# Substitutions in an antibody Fv against a PinQ/PinR-type serine recombinase

The target was a PinQ/PinR-type serine recombinase from Enterobacteriaceae, possibly a single domain of it.

Target sequence: MSRVFAYCRVSTLEQTTENQRREIEAAGFAIRSQRLIEEHISGSVAASERPGFIRLLDRMENGDVLIVTKLDRLGRALLQIVGGDKLIIPFC

Starting Fv, with heavy and light chains each numbered sequentially: VH: QVQLQQSGAEVMKPGASVKISCKGTGYTFTGYFMEWVKQRPGHGLERIGEISPNMNDINYNEKFRGKATFTADKSSKTAYMQLSSLTSEDSAVYYCARLKQTLDAMDYWGQGTSVTVSS VL: DVLMTQTPLSLPVSLGDQASISCRSSQSLEDEYGKNQLEWYLQKPGQSPKLLIYKASIRYSGVPDRFSGSGSGTDFTLKISRVEAEDLGVYYCFQNLEFPLTFGGGTKLEIK

This is the structural model for those sequences.
Amino acid sequence: MSRVFAYCRVSTLEQTTENQRREIEAAGFAIRSQRLIEEHISGSVAASERPGFIRLLDRMENGDVLIVTKLDRLGRALLQIVGGDKLIIPFC
Amino acid sequence: QVQLQQSGAEVMKPGASVKISCKGTGYTFTGYFMEWVKQRPGHGLERIGEISPNMNDINYNEKFRGKATFTADKSSKTAYMQLSSLTSEDSAVYYCARLKQTLDAMDYWGQGTSVTVSS
Amino acid sequence: DVLMTQTPLSLPVSLGDQASISCRSSQSLEDEYGKNQLEWYLQKPGQSPKLLIYKASIRYSGVPDRFSGSGSGTDFTLKISRVEAEDLGVYYCFQNLEFPLTFGGGTKLEIK
């Protein structure tokens, strides 16, 4: 059994996560809103420097999966903790 | 056209177990939580919990932990709920429902499965 | 647990009347984005429940505009401007903010 989280970065403009949730549905992943983390931060801020993203990764345990709708310039990605390492798998 | 088709009515003895199925067609089965809801006569609706078929991400209302067990089969697009150690309090109609995550709401419901527990 | 209290339990009406159903929660249903995670469902006799309203005030696709939801925080109302025969049944509110997610006790809309 894997816990599944989602991370959605939105700009400072009044944007919603609805389009990103639709993309996650289309990719075949169900995410409960309580496990969807939205961060309002500039895309120019590197993912490794985003406070919400860092705290989310610290919450993840071995076997957990994180769906990322935009990770820097990689597009959509799947992140999984495997043996204490973070495995990054781009998809799209 | 989204459709949730549940298995037929069950008449069971106390202490037995029953497994209810819910087949979801007309949409990407793995992209949505399947919710389970109980309706006893005179007691309204009560949410049991949910399962994500792709990752087996499961949430139970604690009241039903140990009573209900969720599984899903991606290849048959079918979610299952097993009820164990049946008592008369388990006599109810049980619904499956799809959670539409863009709405955060249950937008399609199965037709219901009646479970009757009698001696 | 968040307690959801609906009033009245039974609401007899004549066709064409306005109907108003109250749902109160034991704690605020406003999420961190300012949205009230409150839904309304209708169960017509012999049928499964159907979604009417989500996020307190947004009508689900295909729901007639005579249905409207309002309220925030702990107090919510569903209004039907002109009751039709197809509107009869039991109305449930549902909170989708705090686990365990809970329904109200229901309000039966029926003919006088």

All structures and binding effects here are model predictions, and experiments might show something different.

## 1. Heavy G31F

With heavy G31F in place, the binder was predicted to bind worse than the parent sequence, the best design so far. Heavy Gly31, in CDR-H1, had lightly brushed target Glu25, Gly28, Phe29 and Ala30. The variant could not be placed reliably on the target, perhaps because so close an approach left no room for a ring.

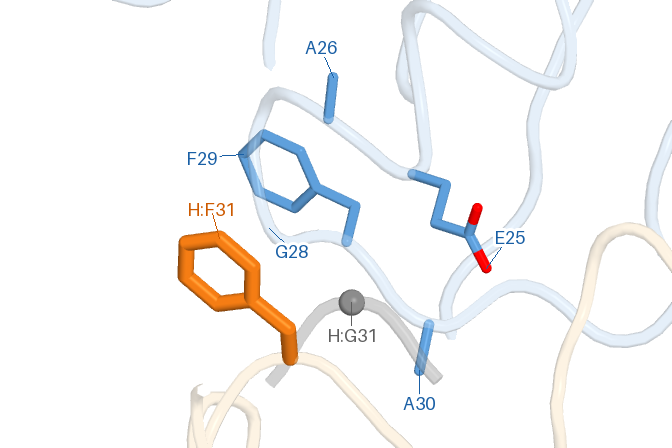
Heavy G31F near target Glu25, Gly28, Phe29 and Ala30, with the old side chain gray, the new one orange and target residues blue. Only one of the repeated predictions is pictured each time, with dashes for its possible hydrogen bonds; some don't hold up in repeat predictions, and the text doesn't count them.

## 2. Heavy I58H

Modelled with the target, the heavy I58H variant seemed a weaker binder than the parent sequence. Heavy Ile58, in CDR-H2, had only grazed target Met1, and histidine left the binding mode uncertain. So slight a contact does not explain the loss.

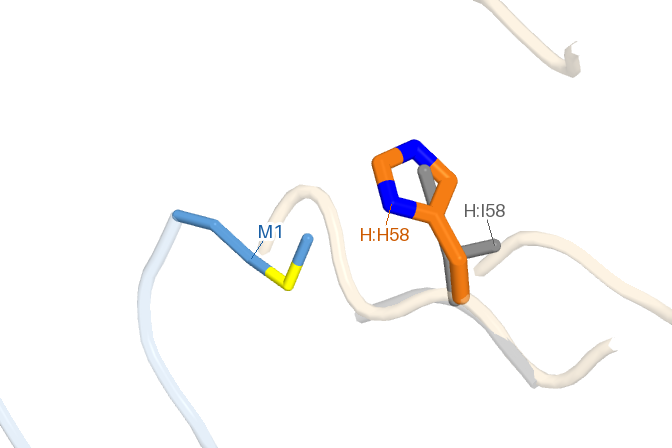
Heavy I58H near target Met1, with the variant laid onto the earlier design's pose.

## 3. Heavy F33L and N56I

Together, heavy F33L and N56I seemed to hurt predicted binding. Heavy Phe33, in CDR-H1, had rested against target Ala30, Ile31 and Arg32, while heavy Asn56, in CDR-H2, hardly reached target Met1. The variant had no dependable pose. Losing the broad aromatic face was a plausible cause, but the two substitutions were not tested separately.

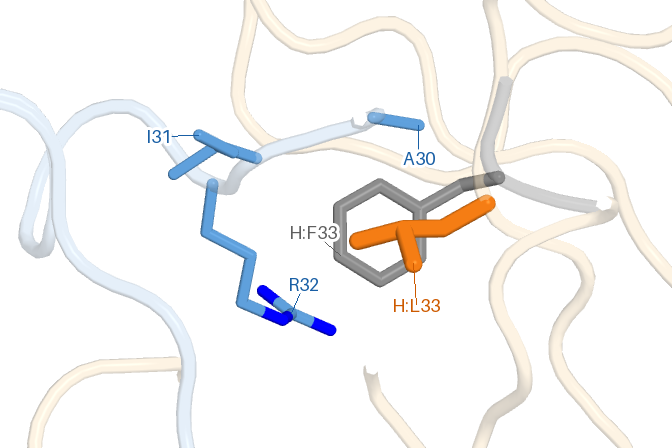
Heavy F33L beside target Ala30, Ile31 and Arg32.

## 4. Heavy-chain residues unchanged, light F99M

Predicted binding fell after light F99M. Light Phe99, in CDR-L3, had lain against target Arg32 and Gln34, and with methionine no convincing complex emerged. Arginine and glutamine end in flat groups that can stack on a ring, which a flexible methionine probably could not replace.

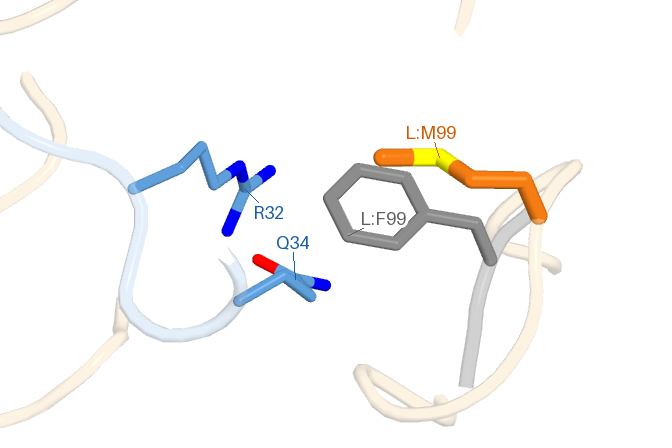
Light F99M beside target Arg32 and Gln34.

## 5. Heavy D57N

Heavy D57N reduced modelled target engagement relative to the parent sequence. Heavy Asp57, in CDR-H2, had formed a salt bridge with target Arg35, and the variant's placement was uncertain. Asparagine keeps nearly the same shape but lacks the negative charge, which suggested that the charge mattered.

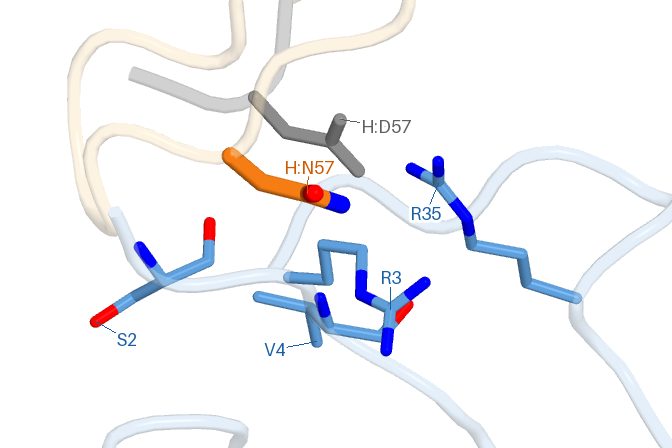
Heavy D57N with target Ser2, Arg3, Val4 and Arg35.

## 6. Heavy L99F

With heavy L99F in place, the binder was predicted to bind better, and this variant became the parent sequence. Both leucine and phenylalanine at this CDR-H3 position leaned on target Arg32, but the ring may have offered the positive guanidinium group a better partner.

Nearby, heavy Asn54 gained packing against target Gly28. Heavy Glu50 lost its packing against target Arg32, and heavy Gln101 lost its packing and backbone hydrogen bond with target Glu25.

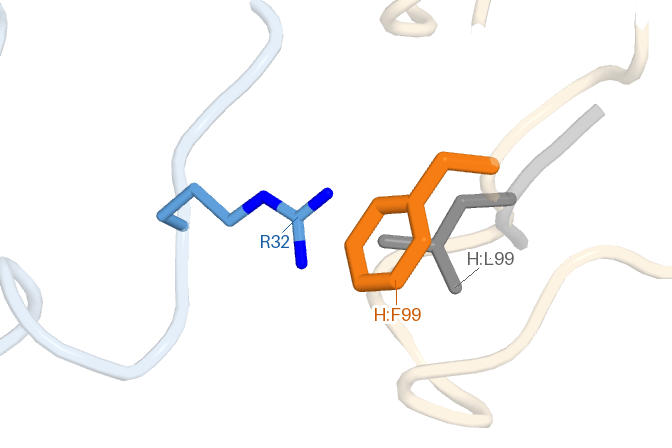
Heavy L99F beside target Arg32.

## 7. Heavy M55F

In the modelled complex, the heavy M55F variant appeared a stronger binder and was carried forward. Heavy Met55, in CDR-H2, had occupied a hydrophobic patch formed by target Val4, Phe29 and Val65. Phenylalanine kept those contacts and added a main-chain hydrogen bond with target Ser2. The rigid ring may have filled the patch better and settled the loop.

Heavy Asp104 also regained a salt bridge to target Arg21, while heavy Asn54 lost its packing against target Gly28.

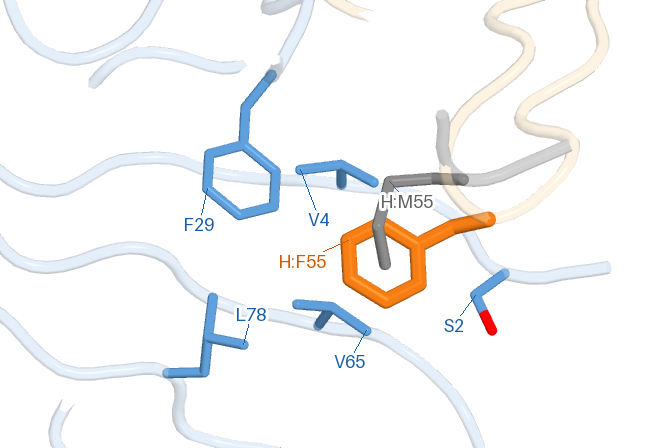
Heavy M55F among target Ser2, Val4, Phe29, Val65 and Leu78.

## 8. Light F99L

Light F99L seemed to hurt predicted binding greatly. Where phenylalanine had covered target Arg32 and Gln34, leucine kept no consistent contact. Heavy Asp104 lost its salt bridge to target Arg21, although heavy Phe55 reached target Leu78. Since methionine had also fared worse here, the position apparently needed the ring's shape or aromatic character as well as hydrophobicity.

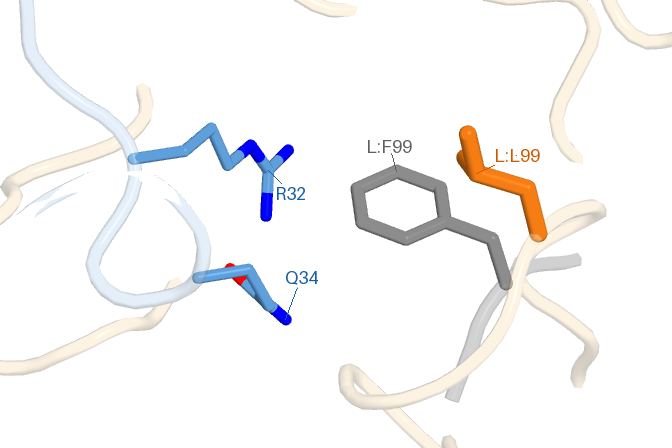
Light F99L beside target Arg32 and Gln34.

## 9. Heavy T102I

Predicted binding after heavy T102I was about the same, and the parent sequence was retained. Threonine and isoleucine are both beta-branched, and at this CDR-H3 position both sat against target Arg21 and Arg22 in the helix. Target Arg21 lost its hydrogen bond to the backbone of heavy Gln101 and its salt bridge to heavy Asp104. Either these mattered little or the added nonpolar surface compensated.

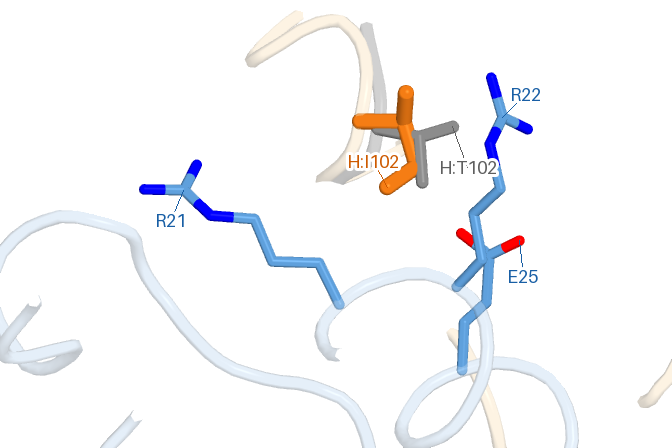
Heavy T102I near target Arg21, Arg22 and Glu25.

## 10. Heavy D104G

Heavy D104G sharply reduced modelled engagement of the target. Heavy Asp104, in CDR-H3, had made a salt bridge with target Arg21 and a hydrogen bond with target Ser33. Glycine made no lasting contact, and the backbone hydrogen bond from heavy Gln101 to target Arg21 also disappeared.

The T102I variant had lost the same bonds to target Arg21 without a net penalty. The larger cost here may therefore have come from losing the bond to target Ser33, or from glycine loosening the loop.

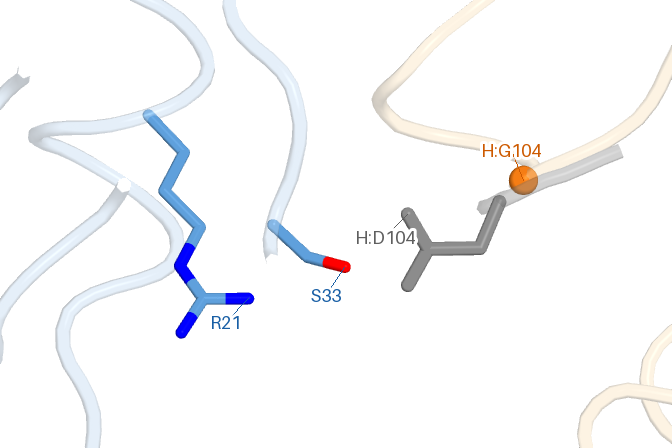
Heavy D104G near target Arg21 and Ser33.

## 11. Heavy N54M

With heavy N54M in place, the binder was expected to bind worse than the parent sequence. Heavy Asn54, in CDR-H2, had hydrogen-bonded to the backbone of target Gly28 and touched target Phe29. Methionine kept only the packing, probably leaving that backbone group without a polar partner. Heavy Phe55 gained contact with target Leu78, while heavy Gln101 lost its backbone bond to target Arg21.

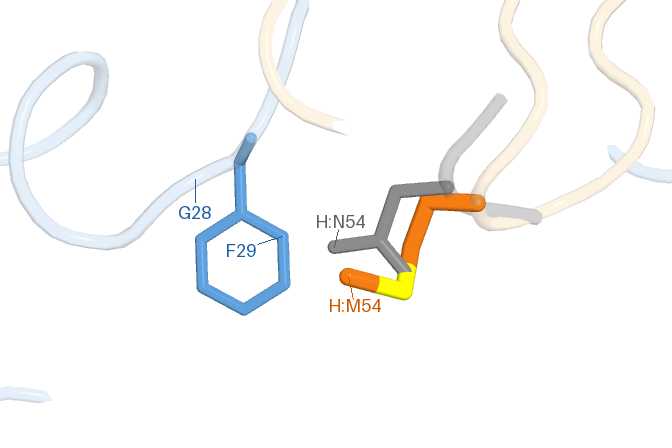
Heavy N54M beside target Gly28 and Phe29.

## 12. Heavy Q101W

Modelled with the target, the heavy Q101W variant seemed a stronger binder, and it became the parent sequence. Heavy Gln101, in CDR-H3, had touched target Ile31 and bonded to its backbone, while its own backbone bonded to target Arg21. Tryptophan spread across target Arg21, Ile24, Glu25, Ala30 and Ile31 and hydrogen-bonded to the backbone of target Phe29. An indole offers both a broad nonpolar face and a hydrogen-bond donor, which likely suited this junction of helix and loop.

Heavy Thr102 gained packing and a hydrogen bond with target Glu25, and heavy Phe55 reached target Leu78. Lost were the heavy Tyr32 hydrogen bond to target Glu25, heavy Asp57 packing against target Ser2, and the heavy Asp104 salt bridge to target Arg21.

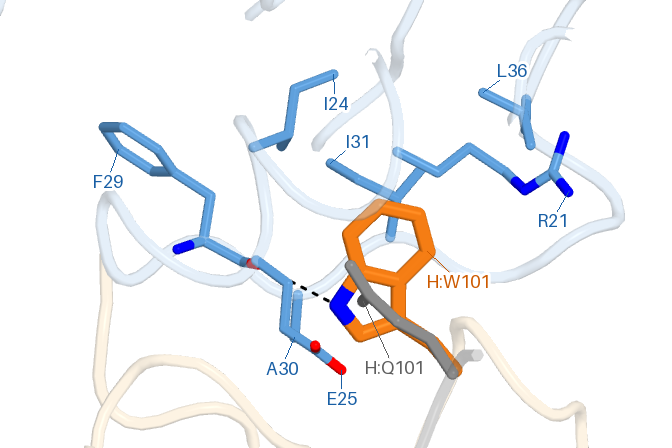
Heavy Q101W among target Arg21, Ile24, Glu25, Phe29, Ala30 and Ile31.

## 13. Heavy N56D

Heavy N56D seemed to make little difference to predicted binding and was not kept. Heavy Asn56 had skimmed target Met1 and Ser2. Aspartate rested against target Met1 but formed no salt bridge, so the added charge apparently found no partner at this edge of the interface.

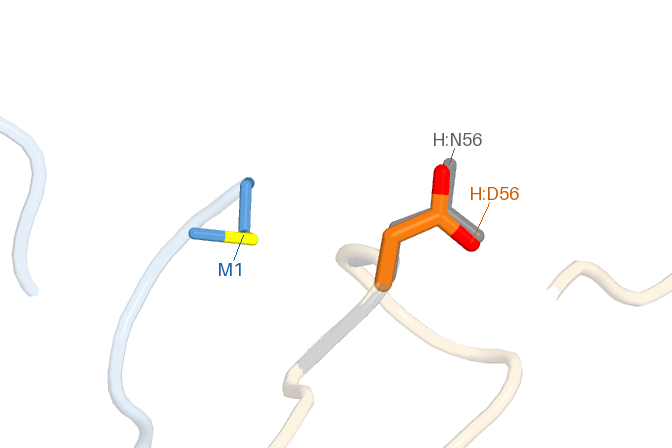
Heavy N56D beside target Met1.

## 14. Heavy G31E

Predicted binding dropped steeply after heavy G31E. Glycine had again lain just against target Glu25, Gly28, Phe29 and Ala30, and glutamate left the complex without a reliable pose. Because phenylalanine had also been unfavorable, crowding was the simplest shared explanation. Repulsion from target Glu25 may have added to it.

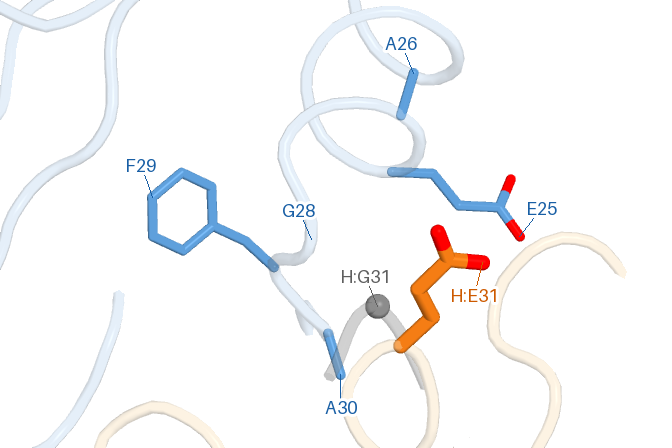
Heavy G31E near target Glu25, Gly28, Phe29 and Ala30.

## 15. Heavy T28N and S52A

Heavy T28N and S52A together improved modelled target engagement, and both were kept. In CDR-H1, heavy Thr28 had only grazed target Gly28, whereas asparagine hydrogen-bonded to the backbone of target Ala26 near the helix end. In CDR-H2, heavy position 52 stayed in faint contact with target Ala30. Heavy Tyr32 also recovered its hydrogen bond to target Glu25. The added bonds could account for the gain, but neither substitution was tested alone.

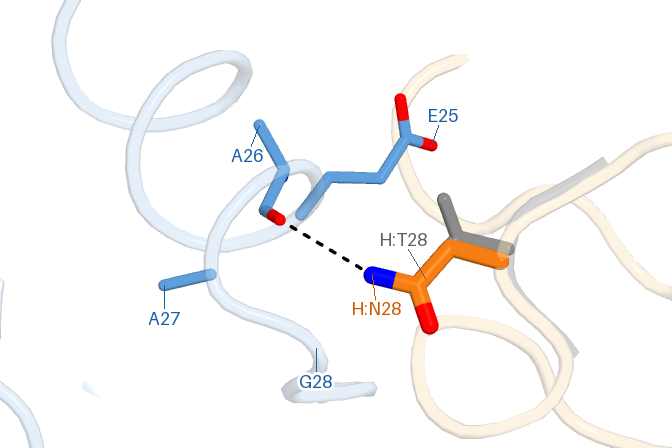
Heavy T28N near target Glu25, Ala26, Ala27 and Gly28.

## The best design and what this target wants

The best design carried heavy T28N, S52A, M55F, L99F and Q101W, with the light chain unchanged. It was predicted to bind far better than the starting Fv, with a confidently modelled interface.

Final sequence: VH: QVQLQQSGAEVMKPGASVKISCKGTGYNFTGYFMEWVKQRPGHGLERIGEIAPNFNDINYNEKFRGKATFTADKSSKTAYMQLSSLTSEDSAVYYCARFKWTLDAMDYWGQGTSVTVSS VL: DVLMTQTPLSLPVSLGDQASISCRSSQSLEDEYGKNQLEWYLQKPGQSPKLLIYKASIRYSGVPDRFSGSGSGTDFTLKISRVEAEDLGVYYCFQNLEFPLTFGGGTKLEIK

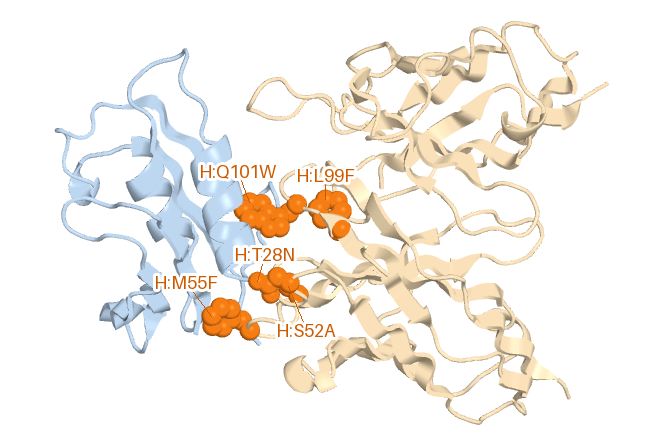
The final complex, with the target pale blue, the binder pale orange and side chains that differ from the start shown as orange spheres.

The predictions favored aromatic side chains at the center of the interface. Heavy Phe33, heavy Phe99 and light Phe99 surrounded target Arg32. Heavy Phe55 covered the hydrophobic patch of target Val4, Phe29, Val65 and Leu78, and heavy Trp101 spanned the helix and adjoining loop.

Around those rings, the predictions favored matched polar groups: an acid at heavy 57 for target Arg35, asparagine at heavy 54 for the backbone of target Gly28, and aspartate at heavy 104, although its salt bridge did not persist. Heavy Asn28 with Ala52 was favored as a pair. Salt bridges from heavy Glu35 and Glu50 to target Arg32, and from heavy Lys100 to target Glu25, were present but never tested. Heavy 56 tolerated aspartate and heavy 102 tolerated isoleucine, without benefit.

The predictions argued against large side chains at heavy 31, histidine at heavy 58, nonaromatic replacements at light 99, and removing the polar groups of heavy 54 and 104 or the charge of heavy 57.